# Residue replacements in a minibinder against pectinesterase

The target was a pectinesterase from Pentapetalae.

Target sequence: MLTPSQRSAAVGTNFIAKGITFENFAGTAKHQAVAVRSNSDFSVFHQCSFIGYQDTLYVHSFRQFYRECDIYGTVDFIFGNAAVVFQKCNLYARQPDLNQKNLFTAQGRDDPNQNTGISIIQCKIAAGSELIPNQTLFKSYLGRPWREYSRTVIMQSYIGDLIDPAGWLEWSGIQVYSGLNLSVISKRLK

Starting binder sequence: MSEIEEAFEKYEEEFDRRDDFMDVVEENGLEDDEGVEEELDELDEALEKAVDKLFDVLEKNMQ

The predicted pose of the binder on its target:
């Protein structure tokens, strides 16, 4: 399961950002309100902030790396089909609209030959300050599989008590997936 | 760039090793086996080390 860019890479944009805040000010009533859509191979974001509600960070494709970033959102706020790594990031759920649920991830792998996935390592998954007073009024989940072969790995991360005991939410009420890999491994619990 | 590619390839290898192992565990209903826990701990440690290395290499190129 090797990516083509490892063997053919002579082309690509190495986008590097440090200390930048990306914000979409659209409220909860807007549909998809992307703060960043990233399509550059070997994109690196260090000590950046991503602030939005639904669909805040669109990790669309290629290889992407986020270290020591803060990411805020509500519905599917980290989504896409990049090969993406979040390390030492803080992931904060904001208060969604009424009848919405918080979902940190929606991974979009739709072919078992794609070398893509979301890796969340040594991160903090928690309620943002605006949500904390109303935390029990909204359901929050680690994510839901956007496509049939979705895979999201969370390891060595703090997982706050806002997360529903089910952990993951099914997509569209019926889940018929054969290659799904949704796992949580935390060595940093309490 | 070649150092970055090597570090990323190692990360991919460890990610896939862990992913493949979990597929076997799920296919055989072994989620509660103690031997599985030990192997998963080793796979997680290897993956963490690969990620740490990858970011160390990336940080060199950010200075």
């Amino acid at each position: 399961m090797l990516t083509p860019s490892q063997r053919s890479a002579a082309v690509g944009t190495n986008f590097i950002a440090k200390g930048i805040t990306f914000e979409n000010f659209a409220g909860t009533a807007k549909h998809q309100a992307v703060a960043v859509r990233s399509n550059s191979d070997f994109s690196v974001f260090h000590q950046c902030s991503f602030i939005g509600y639904q669909d805040t960070l669109y990790v669309h494709s290629f290889r992407q790396f986020y270290r020591e970033c803060d990411i805020y959102g509500t519905v599917d706020f980290i989504f896409g089909n990049a090969a993406v790594v979040f390390q030492k990031c803080n992931l904060y759920a904001r208060q969604p609209d009424l009848n919405q649920k918080n979902l940190f991830t929606a991974q979009g792998r739709d072919d078992p030959n794609q070398n893509t996935g979301i890796s969340i390592i040594q991160c903090k998954i928690a309620a943002g300050s605006e949500l904390i007073p109303n935390q029990t009024l909204f359901k929050s989940y680690l994510g839901r599989p956007w496509r049939e072969y979705s895979r999201t790995v969370i390891m060595q991360s703090y997982i706050g008590d806002l997360i529903d005991p089910a952990g993951w939410l099914e997509w569209s009420g019926i889940q018929v997936y054969s290659g799904l890999n949704l796992s949580v491994i935390s060595k940093r619990l309490k | 760039m070649s150092e970055i590619e090597e570090a990323f390839e190692k990360y991919e290898e460890e990610f896939d090793r862990r992913d493949d192992f979990m597929d076997v565990v799920e296919e055989n209903g072994l989620e509660d086996d103690e031997g599985v826990e030990e192997e998963l701990d080793e796979l997680d440690e290897a993956l963490e080390k690969a990620v740490d290395k990858l970011f160390d290499v990336l940080e060199k190129n950010m200075q």

Every structure and binding outcome below came from computed predictions of the interface, not from measurement.

## Trial 1: F15->A and E48->K

Replacing binder residues F15->A in helix 1 and E48->K in helix 2 was predicted to weaken binding. Neither this variant nor the starting design could be placed reliably on the target, so contacts offered no explanation. The starting design remained the incumbent, the best design so far.

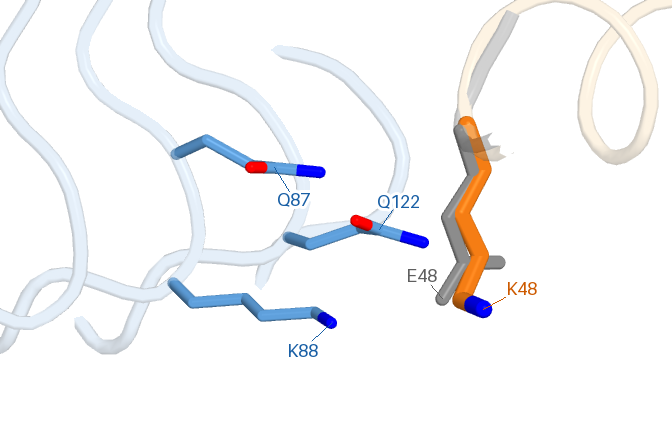
E48->K near target Q87, K88 and Q122, with the old binder laid onto the new pose, the old side chain gray, the new one orange and target residues blue. Here and below, any dashes link polar atoms that lie close in one sampled model; the discussion ignores those that don't recur across predictions.

## Trial 2: R18->Y

With R18->Y, the design was less likely to bind, by the model. An aromatic ring took the place of a positive charge on helix 1, but the pose stayed too uncertain to show why this hurt.

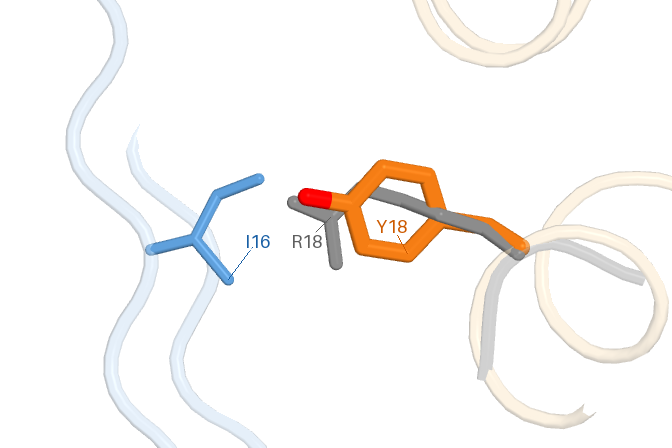
R18->Y near target I16, with the old binder laid onto the new pose.

## Trial 3: D44->V and D52->L

Predicted binding was reduced by D44->V and D52->L. Exchanging two acids on helix 2 for hydrophobic residues produced no dependable pose to interpret, and the starting design was retained.

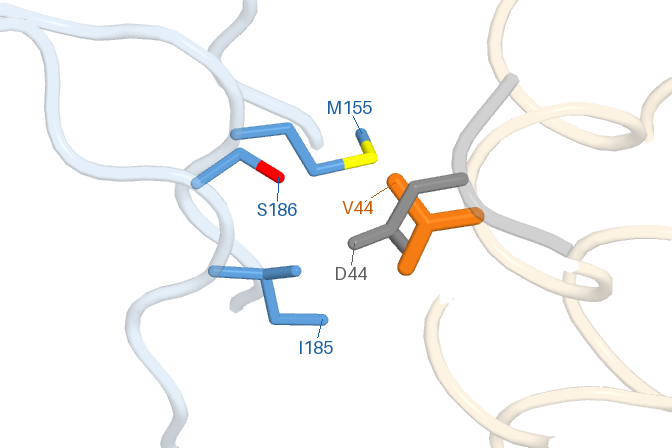
D44->V with target M155, I185 and S186.

## Trial 4: E12->R

E12->R was predicted to boost binding and was carried forward. The binder now took a defined pose, with R12 on helix 1 resting against target N115. The arginine also lay near target R151, another positive charge, so simple charge attraction did not explain the gain. Packing by its long side chain may have helped.

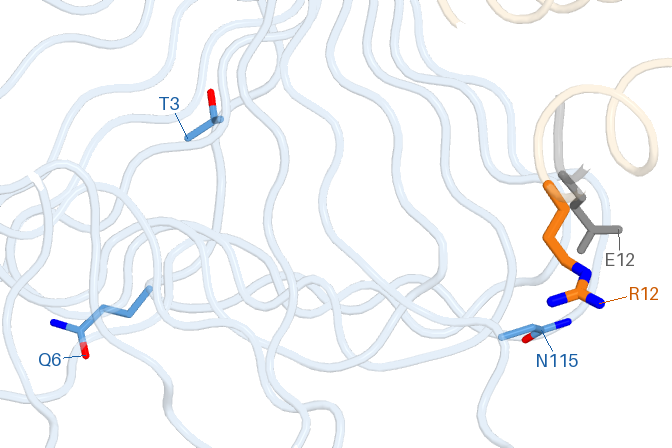
E12->R with target T3, Q6 and N115.

## Trial 5: F8->D and L58->W

The modelled interaction got much weaker with F8->D and L58->W. In the incumbent, F8 on helix 1 lay against target R63, F65 and A83, and L58 on helix 2 also met target F65. The variant had no reliable pose. A charge on this largely nonpolar patch, crowding by tryptophan, or both could have been responsible.

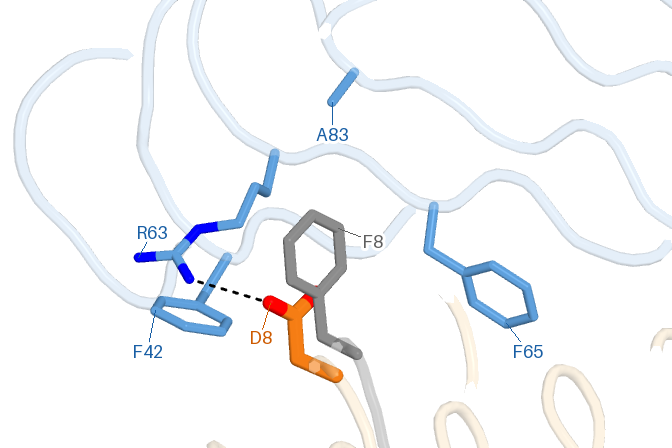
F8->D with target F42, R63, F65 and A83.

## Trial 6: F15->W and D44->E

Together, F15->W and D44->E were predicted to diminish binding. Binder F15 had contacted target R151 and V153, while binder D44 had met target M155 and I185. Both side chains grew and the pose became uncertain, suggesting limited room at one or both sites.

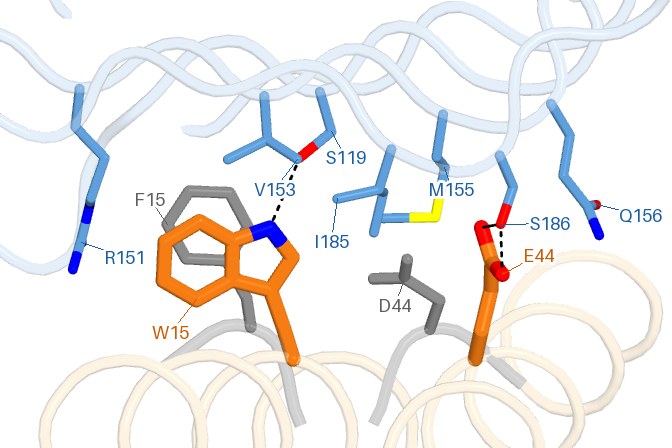
F15->W and D44->E with target R151, V153, M155 and I185.

## Trial 7: F8->W and D23->E

After F8->W and D23->E, predicted binding was greatly improved, and this variant became the incumbent. W8 kept the contacts with target R63 and A83 and reached target F42 in place of F65. Position 23 on helix 1 went from grazing target G179 to having no consistent partner.

Elsewhere, binder V51, F55 and L58 gained packing against target F65, H46 and V44, respectively. Some contacts disappeared, including a hydrogen bond from binder R18 to target S183. The broader indole ring plausibly seated the helices better, although neither replacement was tested alone.

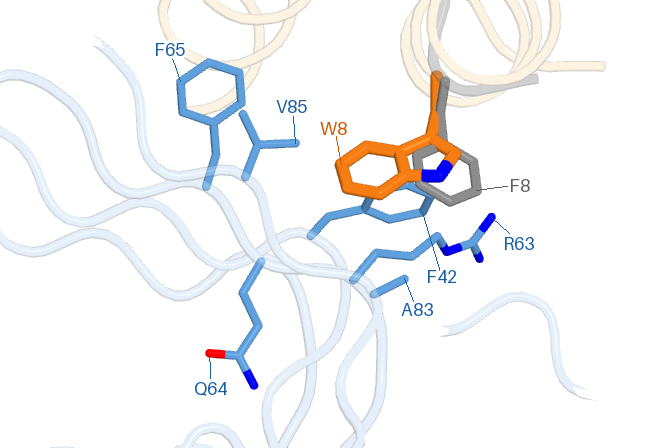
F8->W with target F42, R63, F65 and A83.

## Trial 8: V51->H

V51->H made the design far less likely to bind, by the model. The valine on helix 2 had nestled against target F65 and Q87, whereas the histidine variant could not be placed with confidence. A larger, polar ring probably fitted this site poorly.

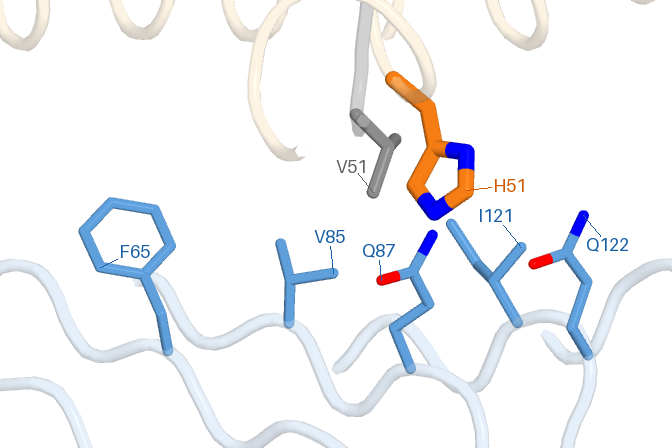
V51->H with target F65, V85, Q87 and I121.

## Trial 9: D19->V and D44->G

The pair D19->V and D44->G was predicted to strengthen binding greatly, and both were kept. D19 on helix 1 had only brushed target V153, and V19 lightly touched target R151 and V153. Position 44 likewise stayed marginal, adding target M155 to a faint contact with Q156. Binder L47 gained packing against target I121.

These modest changes did not fully explain so large a gain. Removing carboxylates from beside nonpolar target residues may have lowered the cost of shedding water, but the two contributions could not be separated.

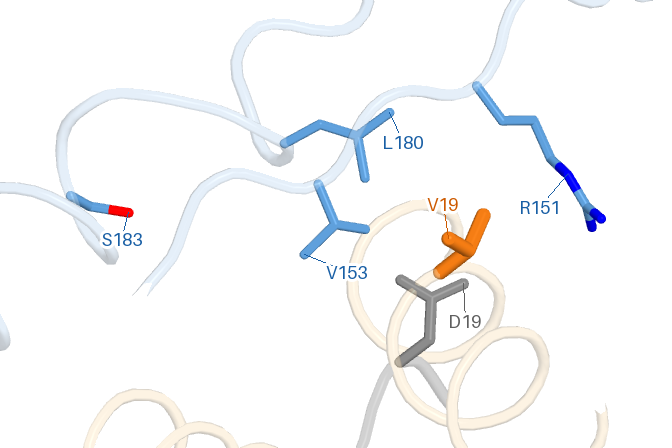
D19->V with target R151, V153, L180 and S183.

## Trial 10: M22->Q

Predicted binding was essentially unchanged by M22->Q. The methionine on helix 1 had lain against target G179 and L180. Glutamine met target V184 instead, and binder R18 lost its packing with target M155. The exchanges apparently balanced, and the incumbent kept M22.

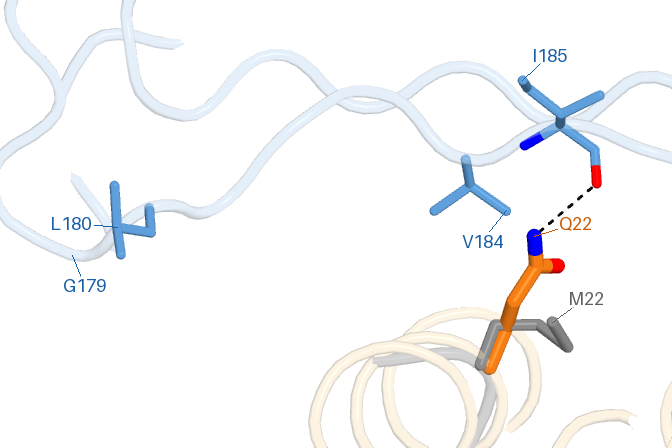
M22->Q with target G179, L180 and V184.

## Trial 11: W8->F and R12->E

Restoring two starting residues, W8->F and R12->E, made the modelled interaction far weaker. W8 had spanned target F42, R63, Q64, F65 and V85, and R12 had leaned on target R63 and N115. The variant had no reliable pose, even though glutamate removed the like-charge pairing with target R63. This agreed with trials 4 and 7, without showing which reversal cost more.

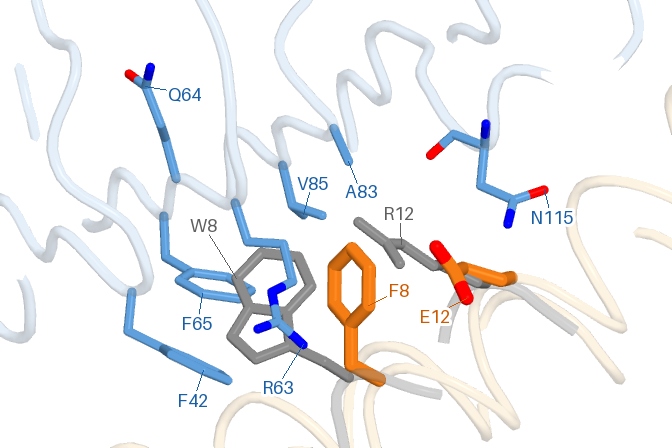
W8->F and R12->E with target F42, R63, F65 and N115.

## Trial 12: E5->F

E5->F was predicted to diminish binding sharply. The glutamate on helix 1 had rested against target F42, but phenylalanine found no lasting partner, and the pose shifted. Binder W8 lost target F42, Q64 and V85 while gaining A83, and binder F55 picked up target Y66 and V85. Displacement of W8 was a plausible cause of the loss.

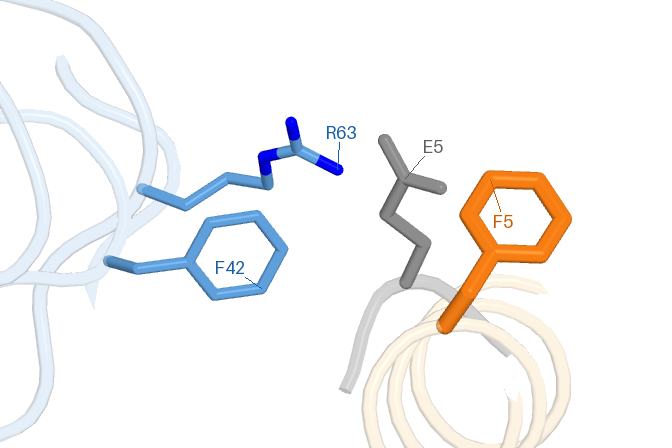
E5->F with target F42 and R63.

## Trial 13: Y11->H and E38->H

With Y11->H and E38->H, the design was about as likely to bind, by the model, and the incumbent stood. H11 on helix 1 preserved the tyrosine's packing against target V85 and its hydrogen bond to target S119, though not its packing there. Either polar ring seemed to serve. Position 38 on helix 2 had no stable target contact before or after.

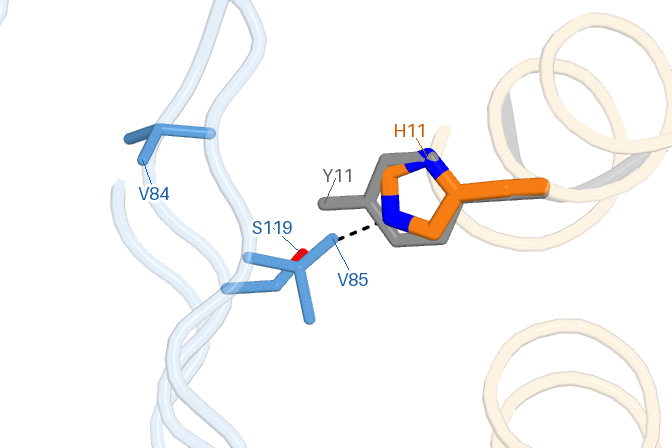
Y11->H with target V84, V85 and S119.

## Trial 14: E27->K

E27->K left predicted binding about the same and was not adopted. Neither side chain at this helix 1 position engaged the target consistently, which probably explained why reversing the charge mattered little.

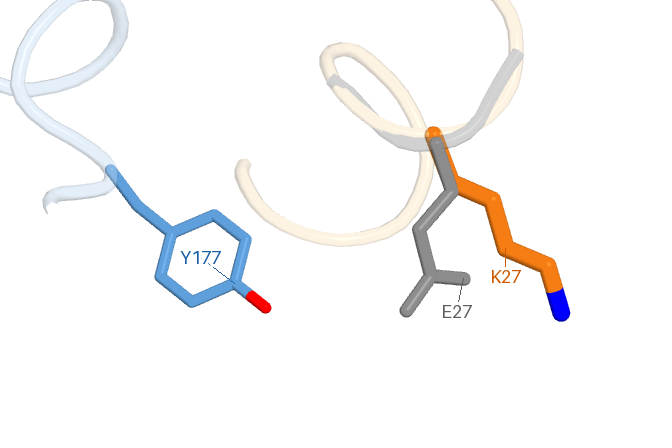
E27->K with target Y177.

## Trial 15: W8->E and F15->Y

Predicted binding was greatly reduced by W8->E and F15->Y, and the pose became uncertain. Glutamate removed the broad ring that had covered the patch around target F42 and F65. Tyrosine added a hydroxyl to a ring that had sat against target G117, R151 and V153. Loss of tryptophan seemed the likelier cause, but either could have contributed.

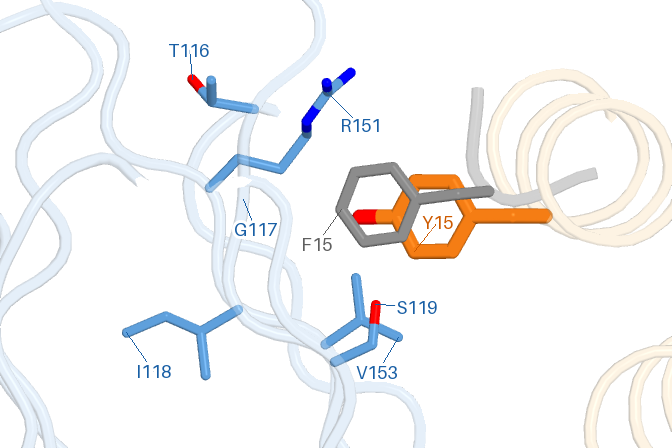
F15->Y with target G117, S119, R151 and V153.

## Trial 16: Y11->E and R12->K

Combining Y11->E with R12->K was predicted to weaken binding severely. Y11 had engaged target V85 and S119, and R12 target R63 and N115, but the variant gave no trustworthy pose. Lysine preserved the positive charge, so the loss may have come from the missing ring, the added acid or the absence of arginine's flat guanidinium group.

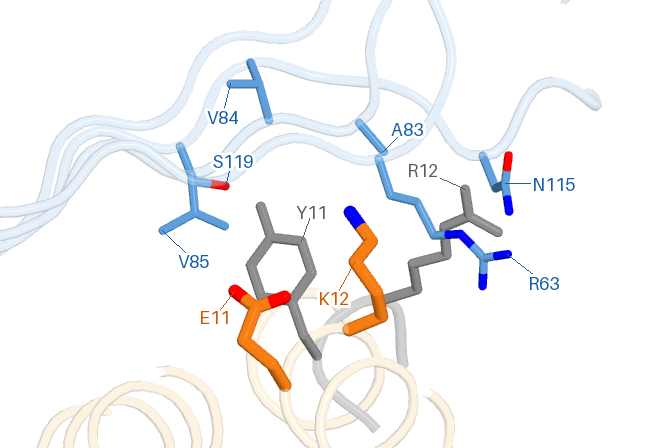
Y11->E and R12->K with target R63, V85, N115 and S119.

## Final design: F8->W, E12->R, D19->V, D23->E and D44->G

The incumbent from trial 9 was the best design overall and was far more likely to bind than the starting design, by the model.

Final binder sequence: MSEIEEAWEKYREEFDRRVDFMEVVEENGLEDDEGVEEELDELGEALEKAVDKLFDVLEKNMQ

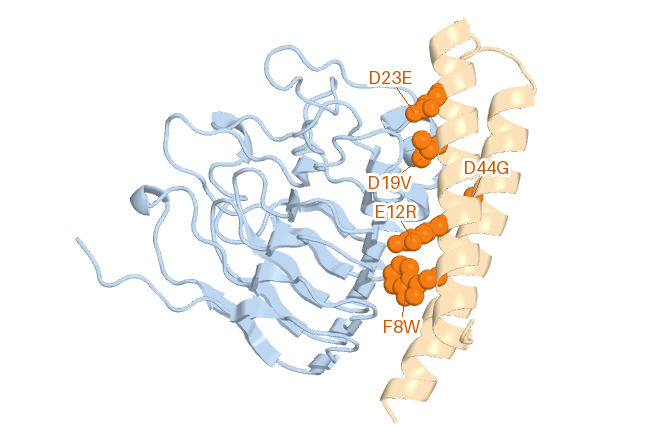
The final complex, with the target pale blue, the binder pale orange and side chains that differ from the start as orange spheres.

## What the predictions favored

The predictions favored aromatic and aliphatic side chains laid across the target's strands. On binder helix 1, this meant tryptophan at 8 against target F42, R63 and F65, a hydrogen-bonding ring at 11 for target S119, arginine at 12 beside target N115, and phenylalanine at 15 against target R151 and V153. On helix 2, a compact valine at 51, with L47, L54, F55, L58 and M62, covered the surface around target V44, F65 and I121. Binder E9, D16 and D41 formed modelled salt bridges with target R63, R151 and R188, respectively, although these were never varied.

Valine at binder position 19 and glycine at 44 were favored as a pair over aspartates, while positions 22, 27 and 38 tolerated the replacements tried. The clearest choices to avoid were histidine at 51 and phenylalanine at 5. Designs with an acid at 8 or 11, or with alanine, tryptophan or tyrosine at 15, also had reduced predicted binding, though each carried a second replacement that could have shared the blame.